# Side-chain substitutions in a minibinder against a bacterial YheU family protein

The starting design is a helical minibinder of 90 residues that meets its target, a bacterial YheU family protein, mainly through helices 2 and 3.

Target sequence: MLIPYDALLQLPKETLANLIREYLLGQVEDGSFTSLDEQELSGAIVQCQQALKQGKLVLEYSEEEESFAIRHADQVAKRQD

Starting binder sequence: NELRKKFEELIDDAIEIFEYIMKEESIENLISYIEDMFENNSPKMALHFLKFILTYSRGELKRVAKEKGDLEEIMEKYEKLMKKIKEALN

This is the structural model for those sequences.
């Protein structure tokens, strides 16, 4: 189940940023323990916000995991097919 | 039914928390969306969404509550709310 971008706009201003920050930090831990500096992290958050606006990233509800997570839109479409 | 009554109580509690970190108009729109999710999709999905929002709001809530001098009171309410949501999901 996908959450529309209009609903994401209603979140507390820092909540969406924190969600994206945790998503990005999770990807860093998955690949290495190299951290992003503050400038790189801020830029990546803005890019993810634009990707969510454009529909390239989506917020998905997984009934199996009973949780929400940011997913690449191509991965969600492939899984549901 | 009993889940709907719990949901309404959770929403009232959540509004009190959201007033620290959101504008009134955004609260109204967000609550309306969560209520729509409860009625038209799934009660469990709506509760998970509420829990999700609160989870990622904890840091900002703590910061604002500290600035207002309400830190201990509001964080206690937040933790009780999170516990109630988790119990409703079980």
């Amino acid at each position: 189940m996908l959450i529309p971008y209009d609903a994401l706009l209603q979140l507390p201003k820092e909540t969406l940023a924190n969600l994206i920050r945790e998503y990005l930090l999770g990807q860093v831990e998955d690949g290495s323990f190299t951290s992003l500096d503050e400038q790189e992290l801020s830029g990546a958050i803005v890019q993810c916000q634009q990707a969510l606006k454009q529909g390239k990233l989506v917020l998905e509800y997984s009934e199996e995991e009973e949780s929400f997570a940011i997913r690449h839109a191509d991965q969600v479409a492939k899984r549901q097919d | 039914n009993e889940l709907r009554k719990k949901f309404e109580e959770l929403i009232d509690d959540a509004i009190e928390i959201f007033e620290y970190i959101m504008k009134e108009e955004s609260i109204e729109n967000l609550i309306s969306y969560i209520e729509d999710m409860f009625e038209n999709n799934s009660p469990k999905m709506a509760l998970h969404f509420l829990k999700f929002i609160l989870t990622y709001s904890r840091g900002e809530l703590k910061r604002v509550a500290k600035e207002k001098g309400d830190l201990e009171e509001i964080m206690e309410k937040y933790e009780k709310l999170m516990k109630k949501i988790k119990e409703a999901l079980n």

Binder helix 2 lies along the target's N-terminal segment, with Tyr33 against target Ile3, Pro4 and Ala7, and Leu30 against target Leu11. On helix 3, Met45, His48, Phe49 and Phe52 cover a largely nonpolar surface that includes target Leu59, Tyr61 and Phe68. Further along, Tyr56, Ser57, Glu60 and Arg63 face the target helix bearing Glu14 to Glu22.

All structures and outcomes are computed rather than measured, with each effect obtained by comparing predicted interfaces. Each variant is built on the baseline, the best design up to that point. Target residues are labelled as such; all others belong to the binder.

## 1. Met22Leu, Asn29Asp and Leu30Ile

In silico, the affinity of the variant with Met22Leu, Asn29Asp and Leu30Ile is on par with the baseline, which is retained. Leu22 still rests against target Pro12, and Ile30 keeps target Leu11 while also reaching target Gln10. Asp29 loses the hydrogen bond to target Gln10, as does Ser57 to target Thr15. New contacts from Ile53 and Ser57 to target Pro12 may offset these losses.

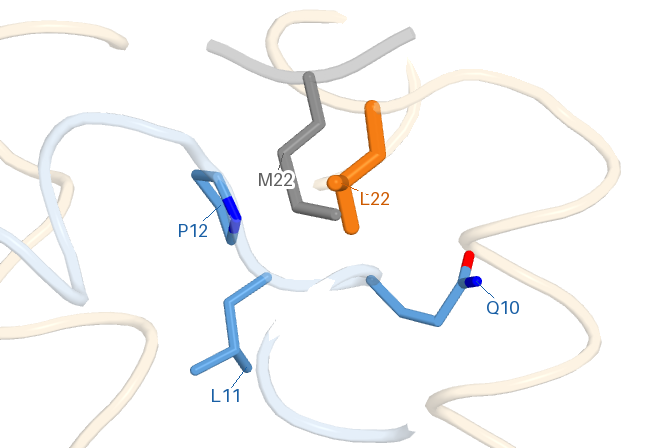
Met22Leu near target Gln10, Leu11 and Pro12, with the old side chain in gray, the new one in orange and target residues in blue. The close-ups each come from a single predicted structure, whose polar contacts are dashed; the text follows the consensus of the predictions, so the two can differ.

## 2. Ser57Ala

Carrying Ser57Ala, the binder is predicted to attach to the target about as firmly as before, and the baseline stands. Removing the hydroxyl ends the hydrogen bond to target Thr15, and alanine only grazes that residue and target Pro12. The bond seems to contribute little, perhaps because water can satisfy the same groups.

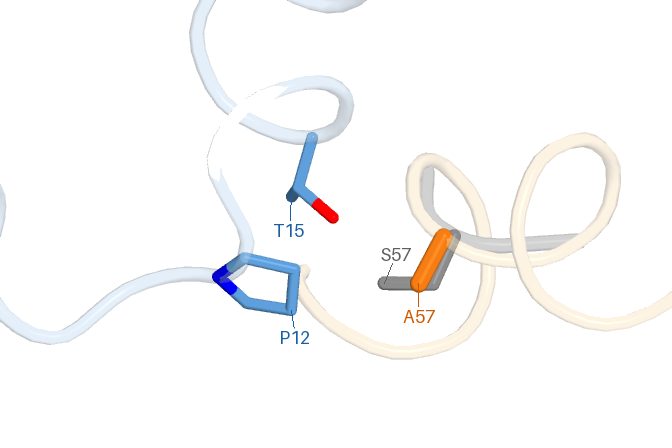
Ser57Ala beside target Pro12 and Thr15.

## 3. Met45Ile

Met45Ile, when placed in the baseline, leaves predicted binding roughly where it was and is not adopted. The shorter, branched isoleucine retains target Met1 and Tyr61 but no longer reaches target Phe68. Met37 gains a contact with target Met1, which may compensate.

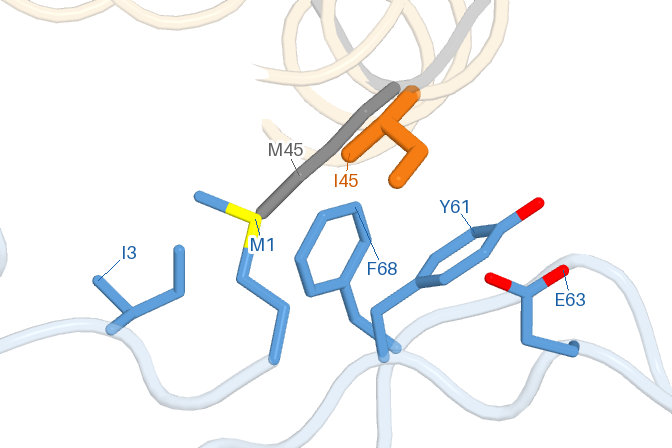
Met45Ile with target Met1, Ile3, Tyr61, Glu63 and Phe68.

## 4. Leu30Tyr, Tyr33Phe and Arg63His

With Leu30Tyr, Tyr33Phe and Arg63His, computed affinity declines relative to the baseline, and the variant is set aside. Its position on the target is uncertain, so new contacts cannot be assigned. The substitutions add bulk beside target Leu11, remove a hydroxyl near the target's N-terminal segment and replace the arginine paired with target Glu14. Any of these could contribute.

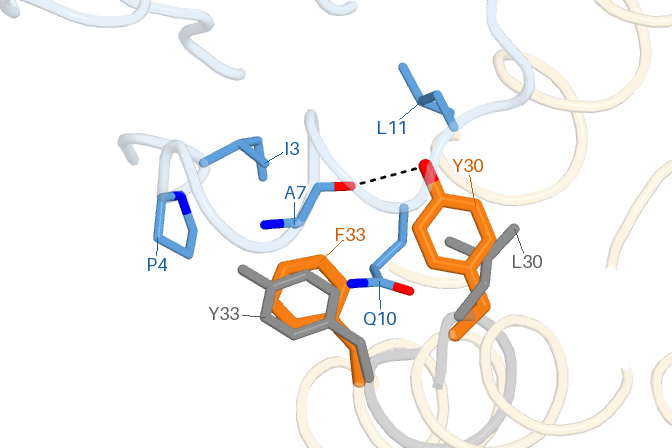
Tyr33Phe and Leu30Tyr near target Ile3, Pro4, Ala7, Gln10 and Leu11.

## 5. Leu30Gly, Tyr33Lys and Phe52Ala

Carrying Leu30Gly, Tyr33Lys and Phe52Ala, the binder is expected to attach far less firmly, so the baseline is unchanged. No reliable bound arrangement emerges. The original side chains cover target Leu11, the target's N-terminal segment, and target Leu19, Leu59 and Phe68, respectively. Replacing them with small or charged residues probably removes too much nonpolar surface, although their individual shares are unknown.

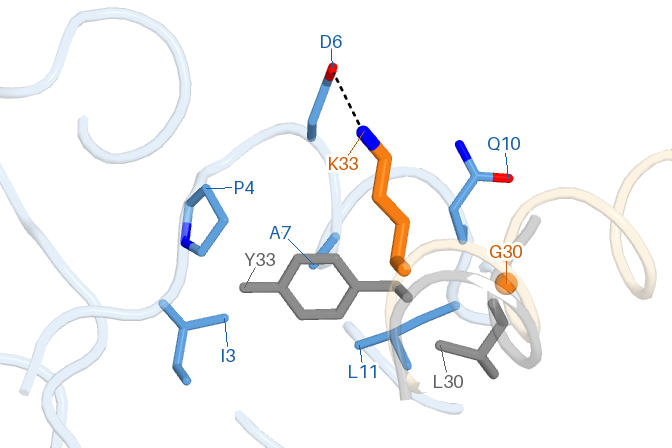
Tyr33Lys and Leu30Gly near target Ile3, Pro4, Ala7, Gln10 and Leu11.

## 6. Leu30Tyr

Leu30Tyr alone shifts predicted binding unfavorably and is discarded. The complex again cannot be placed with confidence, so this substitution may account for the decline in variant 4. Since isoleucine is tolerated here in variant 1, the space beside target Leu11 appears to suit a medium aliphatic side chain better than a large ring with a polar tip.

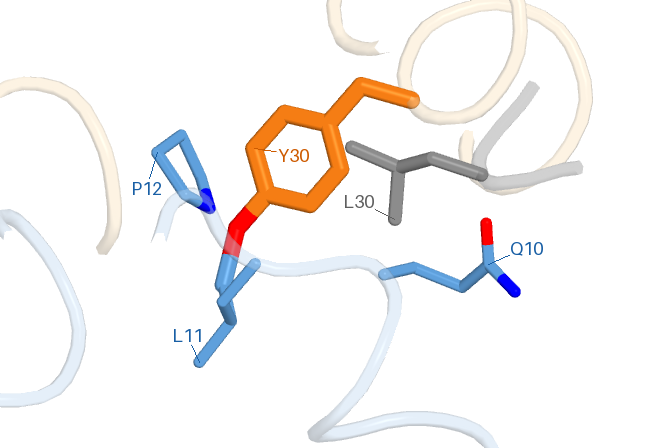
Leu30Tyr beside target Gln10, Leu11 and Pro12.

## 7. Phe52Met

In silico, the Phe52Met variant's affinity improves, and it becomes the baseline. Methionine contacts the same target residues as phenylalanine: Leu19, Leu59 and Phe68. Nearby, Ile53 and Ser57 settle against target Pro12, while Ser57 loses its hydrogen bond to target Thr15. Those shifts also occur without benefit in variant 1, so the gain more plausibly reflects a flexible chain fitting this hydrophobic patch better than a rigid ring.

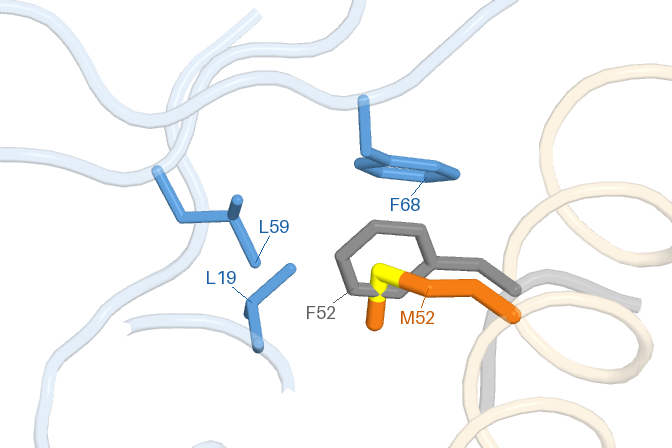
Phe52Met against target Leu19, Leu59 and Phe68.

## 8. Thr55Glu, Tyr56Gly and Glu60Gln

Carrying Thr55Glu, Tyr56Gly and Glu60Gln, the binder is predicted to attach less firmly, and the set is dropped. Gly56 keeps the backbone hydrogen bond to target Asn18 but loses the ring's packing against target Thr15, Asn18, Leu19 and Glu22. Gln60 removes a negative charge near target Glu14 but makes only slight contact, and position 55 has no stable partner before or after. The missing ring is a likely cause, though it is not isolated here.

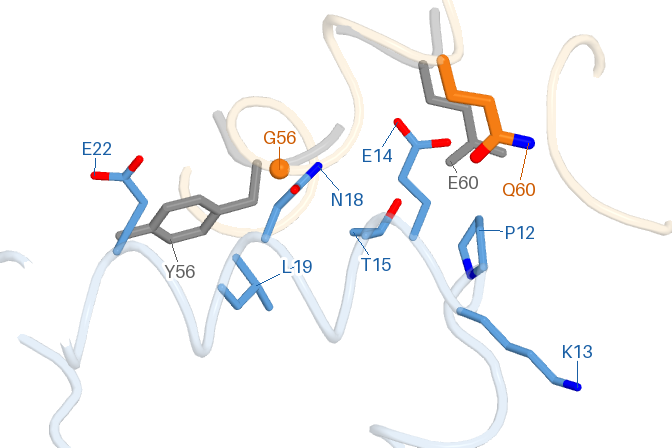
Tyr56Gly and Glu60Gln near target Glu14, Thr15, Asn18, Leu19 and Glu22.

## 9. Ser26Asn, Ser57Arg and Arg63Leu

Together, Ser26Asn, Ser57Arg and Arg63Leu shift predicted binding very unfavorably and are not kept. The variant has no dependable docked structure. In the baseline, Ser26 hydrogen-bonds to target Gln10, Ser57 sits against target Pro12 and Arg63 forms a salt bridge with target Glu14. Leucine cannot make that bridge, and arginine may be too large for position 57, but these effects cannot be separated.

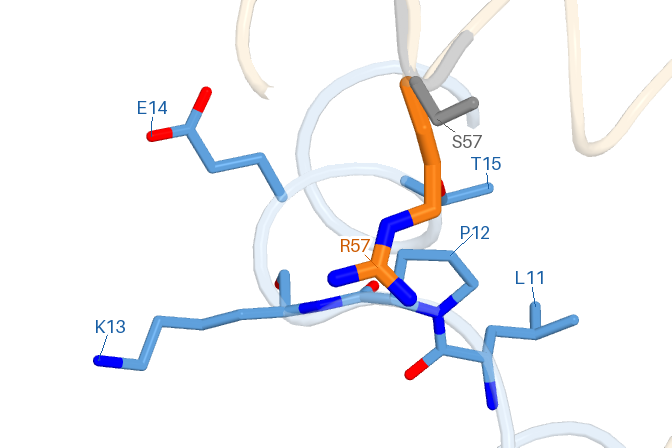
Ser57Arg near target Pro12, Glu14 and Thr15, with the variant superimposed on the earlier design's pose.

## 10. Tyr56Gly

With Tyr56Gly alone, computed affinity declines, and tyrosine is retained. The ring's packing along the target helix disappears, as does the contact of Leu30 with target Leu11. The backbones of Ile53 and Ser57 gain hydrogen bonds to target Thr15, and that of Glu60 gains one to target Glu14. These evidently do not replace the buried aromatic surface, and glycine may also destabilize helix 3.

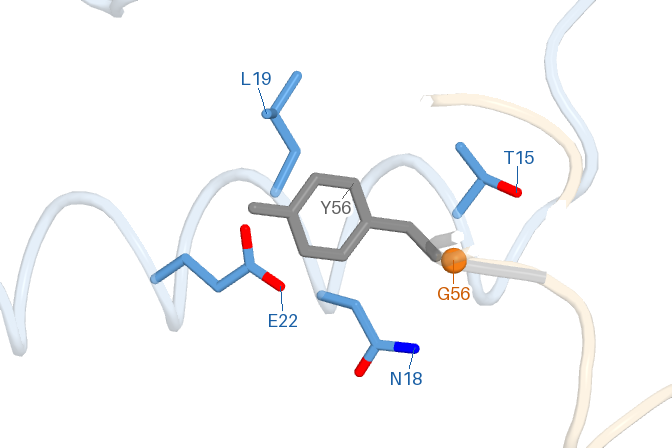
Tyr56Gly facing target Thr15, Asn18, Leu19 and Glu22.

## 11. Asn41Val, Lys44Leu and Glu60Asp

Carrying Asn41Val, Lys44Leu and Glu60Asp, the binder is expected to hold the target less firmly, and the baseline stays. Val41 still touches target Met1, but Leu44 forfeits the lysine's salt bridge with target Glu66. The shorter Asp60 loses the hydrogen bond to the backbone of target Glu14 while keeping a like charge near that residue. Both polar losses could matter, as could the loss of packing against target Leu11 by Leu30 and against target Pro12 by Ile53 and Ser57.

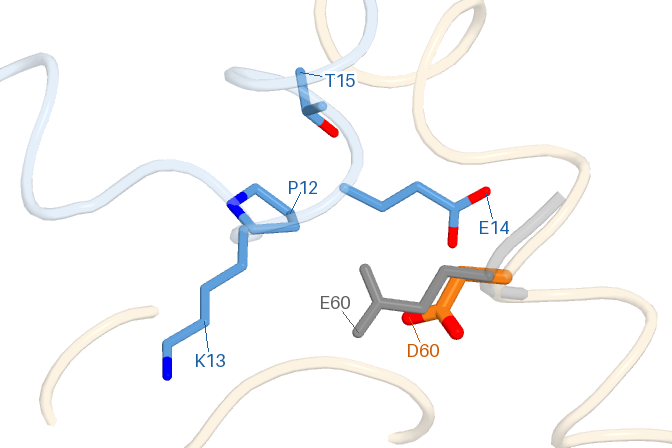
Glu60Asp beside target Pro12, Lys13, Glu14 and Thr15.

## 12. Ile15Lys, His48Asn and Tyr56Gly

Ile15Lys, His48Asn and Tyr56Gly, when placed in the baseline, shift predicted binding unfavorably and are left behind. Position 15 remains off the interface. Asn48 hydrogen-bonds to target Tyr61 but gives up the histidine's packing against target Tyr61, Glu66 and Phe68, and its bond to the target Glu66 backbone. Gly56 makes only backbone bonds. Because Tyr56Gly is unfavorable by itself, the cost of His48Asn remains unresolved.

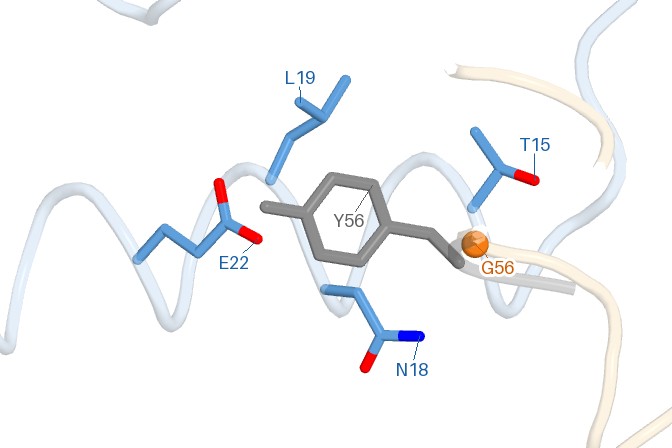
Tyr56Gly with target Thr15, Asn18, Leu19 and Glu22.

## 13. Ser42Asn, Phe49Tyr and Glu60Gln

In silico, the variant with Ser42Asn, Phe49Tyr and Glu60Gln has better affinity than the baseline and replaces it. Asn42 brushes target Tyr61 and Glu63, and Tyr49 preserves the aromatic contact with target Ile3 and Phe68. Gln60 loses a hydrogen bond to the target Glu14 backbone but also removes the like charge beside that residue, while Ser57 regains its bond to target Thr15. Relief of repulsion is a plausible explanation, although no single substitution can be credited.

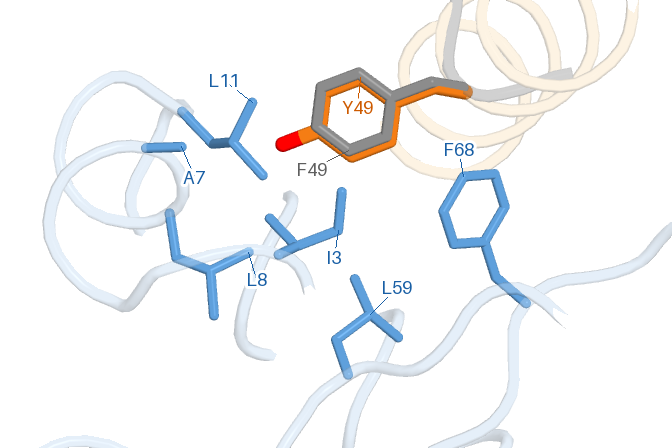
Phe49Tyr among target Ile3, Ala7, Leu8, Leu11, Leu59 and Phe68.

## 14. Lys44Arg, Ile53Leu and Tyr56Phe

Carrying Lys44Arg, Ile53Leu and Tyr56Phe, the binder is predicted to attach less firmly, so none is carried forward. Each new side chain keeps its predecessor's partners, including target Glu66 for Arg44, target Leu11 for Leu53 and the target helix for Phe56. Elsewhere, Leu30 loses target Leu11 and His48 loses target Phe68. This suggests a subtle change in fit, but the contacts do not identify its source.

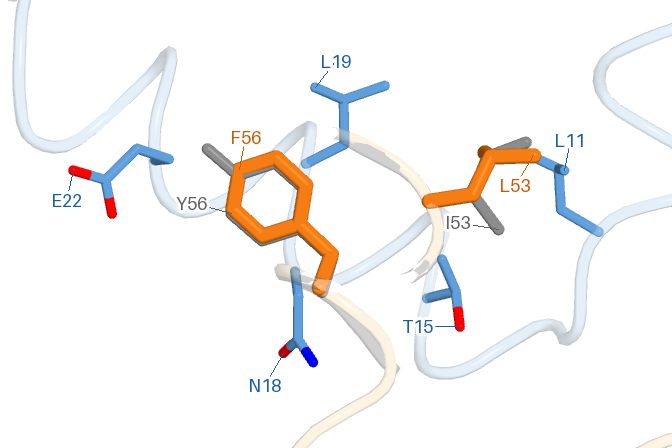
Tyr56Phe and Ile53Leu near target Leu11, Thr15, Asn18, Leu19 and Glu22.

## 15. Ile21Leu

Ile21Leu leaves predicted binding essentially where it was, and the baseline is kept. Isoleucine rests against target Pro12, whereas leucine only skims it. This contact from helix 1 appears to be a minor part of the interface.

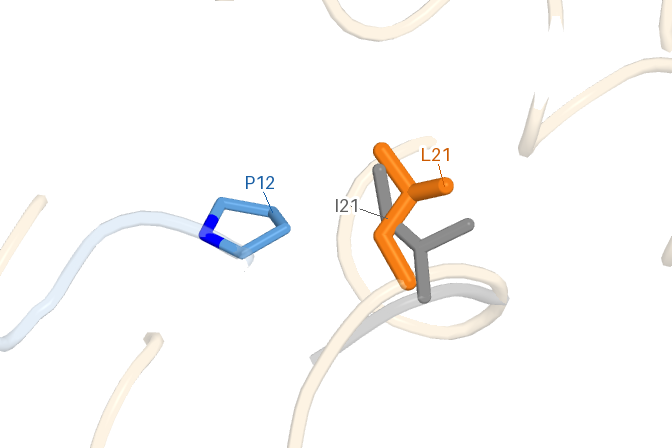
Ile21Leu beside target Pro12.

## 16. Tyr33Ile, Asp36Glu and Tyr56Gly

With Tyr33Ile, Asp36Glu and Tyr56Gly, computed affinity falls far below the baseline, which remains in place. Ile33 contacts target Ala7 and Gln10 but loses target Ile3 and Pro4, and Gly56 again offers only backbone bonds. Position 36 has no lasting partner. Removing rings from both main binding helices probably outweighs the new contacts of Tyr49 with target Leu11 and Ile53 with target Pro12.

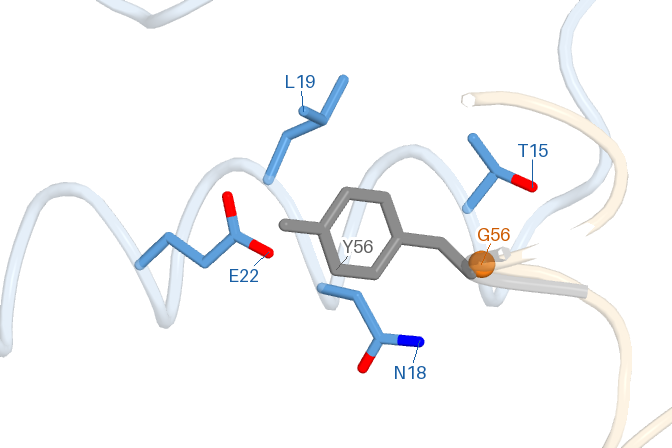
Tyr56Gly opposite target Thr15, Asn18, Leu19 and Glu22.

## 17. Asn41Ile, Lys44Arg and Ser57Ala

Carrying Asn41Ile, Lys44Arg and Ser57Ala, the binder is expected to attach more firmly, and this variant becomes the baseline. Ile41 presents a nonpolar side chain to target Met1, and Arg44 lies against target Glu66 while preserving the salt bridge. Ala57 gives up the hydrogen bond to target Thr15. Since Ser57Ala is neutral in variant 2, positions 41 and 44 are the likelier contributors, though neither is tested alone.

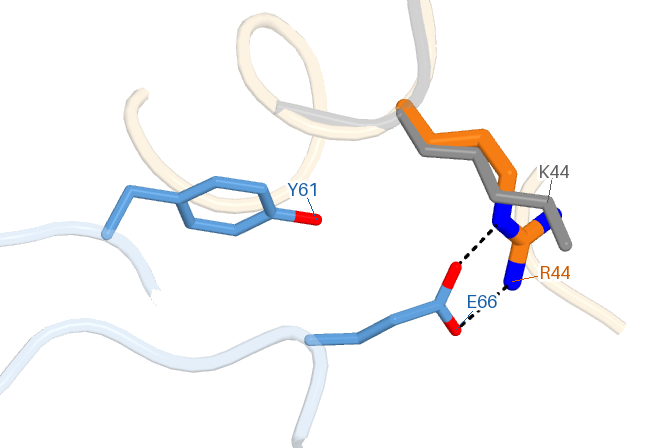
Lys44Arg beside target Tyr61 and Glu66.

## 18. Glu35Gln, Tyr56Gly and Lys86Asp

Glu35Gln, Tyr56Gly and Lys86Asp together shift predicted binding very unfavorably and are rejected. The bound arrangement is too uncertain to interpret. Neither Glu35 nor Lys86 steadily touches the target in the baseline, so suspicion falls on the lost Tyr56 ring, although indirect effects on the fold are possible.

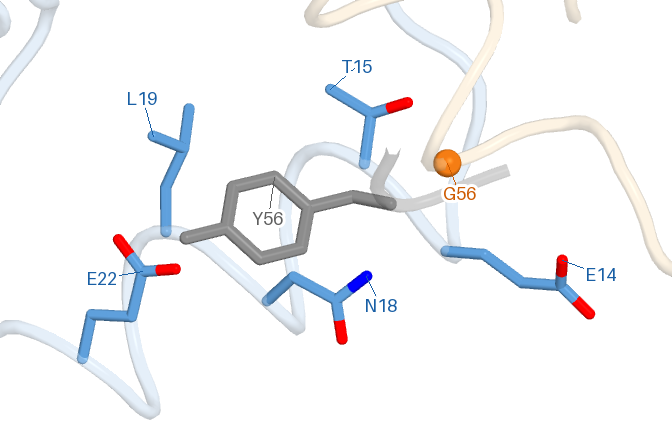
Tyr56Gly near target Glu14, Thr15, Asn18, Leu19 and Glu22.

## 19. Tyr56Gly

In silico, the Tyr56Gly variant's affinity declines sharply relative to the baseline, and tyrosine stays. Of this position's contacts, only the backbone hydrogen bond to target Asn18 survives. The substitution is thus sufficient to produce a loss like that in variant 18, and the gains made elsewhere do not appear to make the ring dispensable.

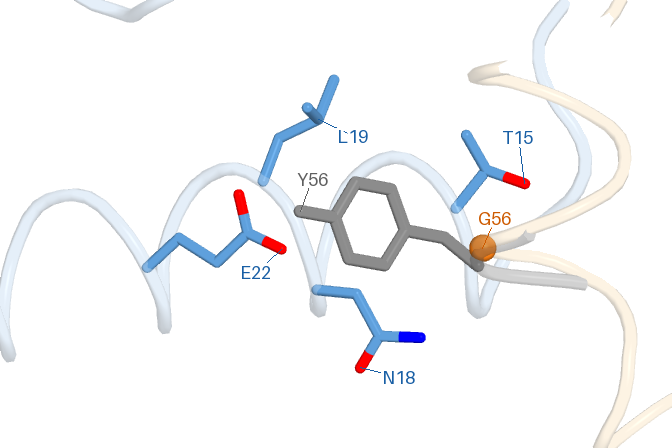
Tyr56Gly alongside target Thr15, Asn18, Leu19 and Glu22.

## The final design and what the target favors

The best design is variant 17, which combines Asn41Ile, Ser42Asn, Lys44Arg, Phe49Tyr, Phe52Met, Ser57Ala and Glu60Gln. Its predicted binding is far better than that of the starting design, and its interface is modelled with confidence.

Final binder sequence: NELRKKFEELIDDAIEIFEYIMKEESIENLISYIEDMFENINPRMALHYLKMILTYARGQLKRVAKEKGDLEEIMEKYEKLMKKIKEALN

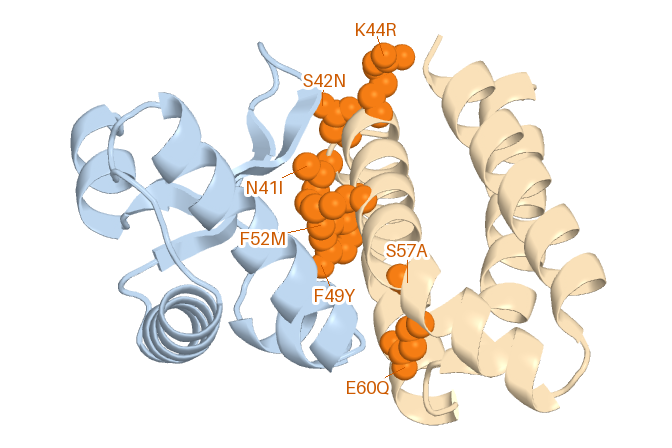
The final complex, with the target in pale blue, the binder in pale orange and side chains that differ from the start as orange spheres.

The predictions favor broad nonpolar coverage from helices 2 and 3. The strongest evidence supports tyrosine at 56 along target Thr15, Asn18, Leu19 and Glu22, flexible methionine at 52 against target Leu19 and Phe68, and a medium aliphatic residue at 30 beside target Leu11. With less direct support, they favor rings at 33, 48 and 49 over the target's N-terminal segment and strands, and nonpolar residues at 41 and 45 near target Met1.

Around this core, the better-scoring designs place positive side chains at 44 and 63 opposite target Glu66 and Glu14, neutral glutamine at 60 and a small residue at 57, although the charge preferences rest on combined substitutions. Positions 21, 22 and 45 tolerate conservative changes. The predictions disfavor glycine at 56 and tyrosine at 30, and they suggest avoiding bulk at 57, loss of either salt bridge and any exchange of aromatic packing for backbone hydrogen bonds.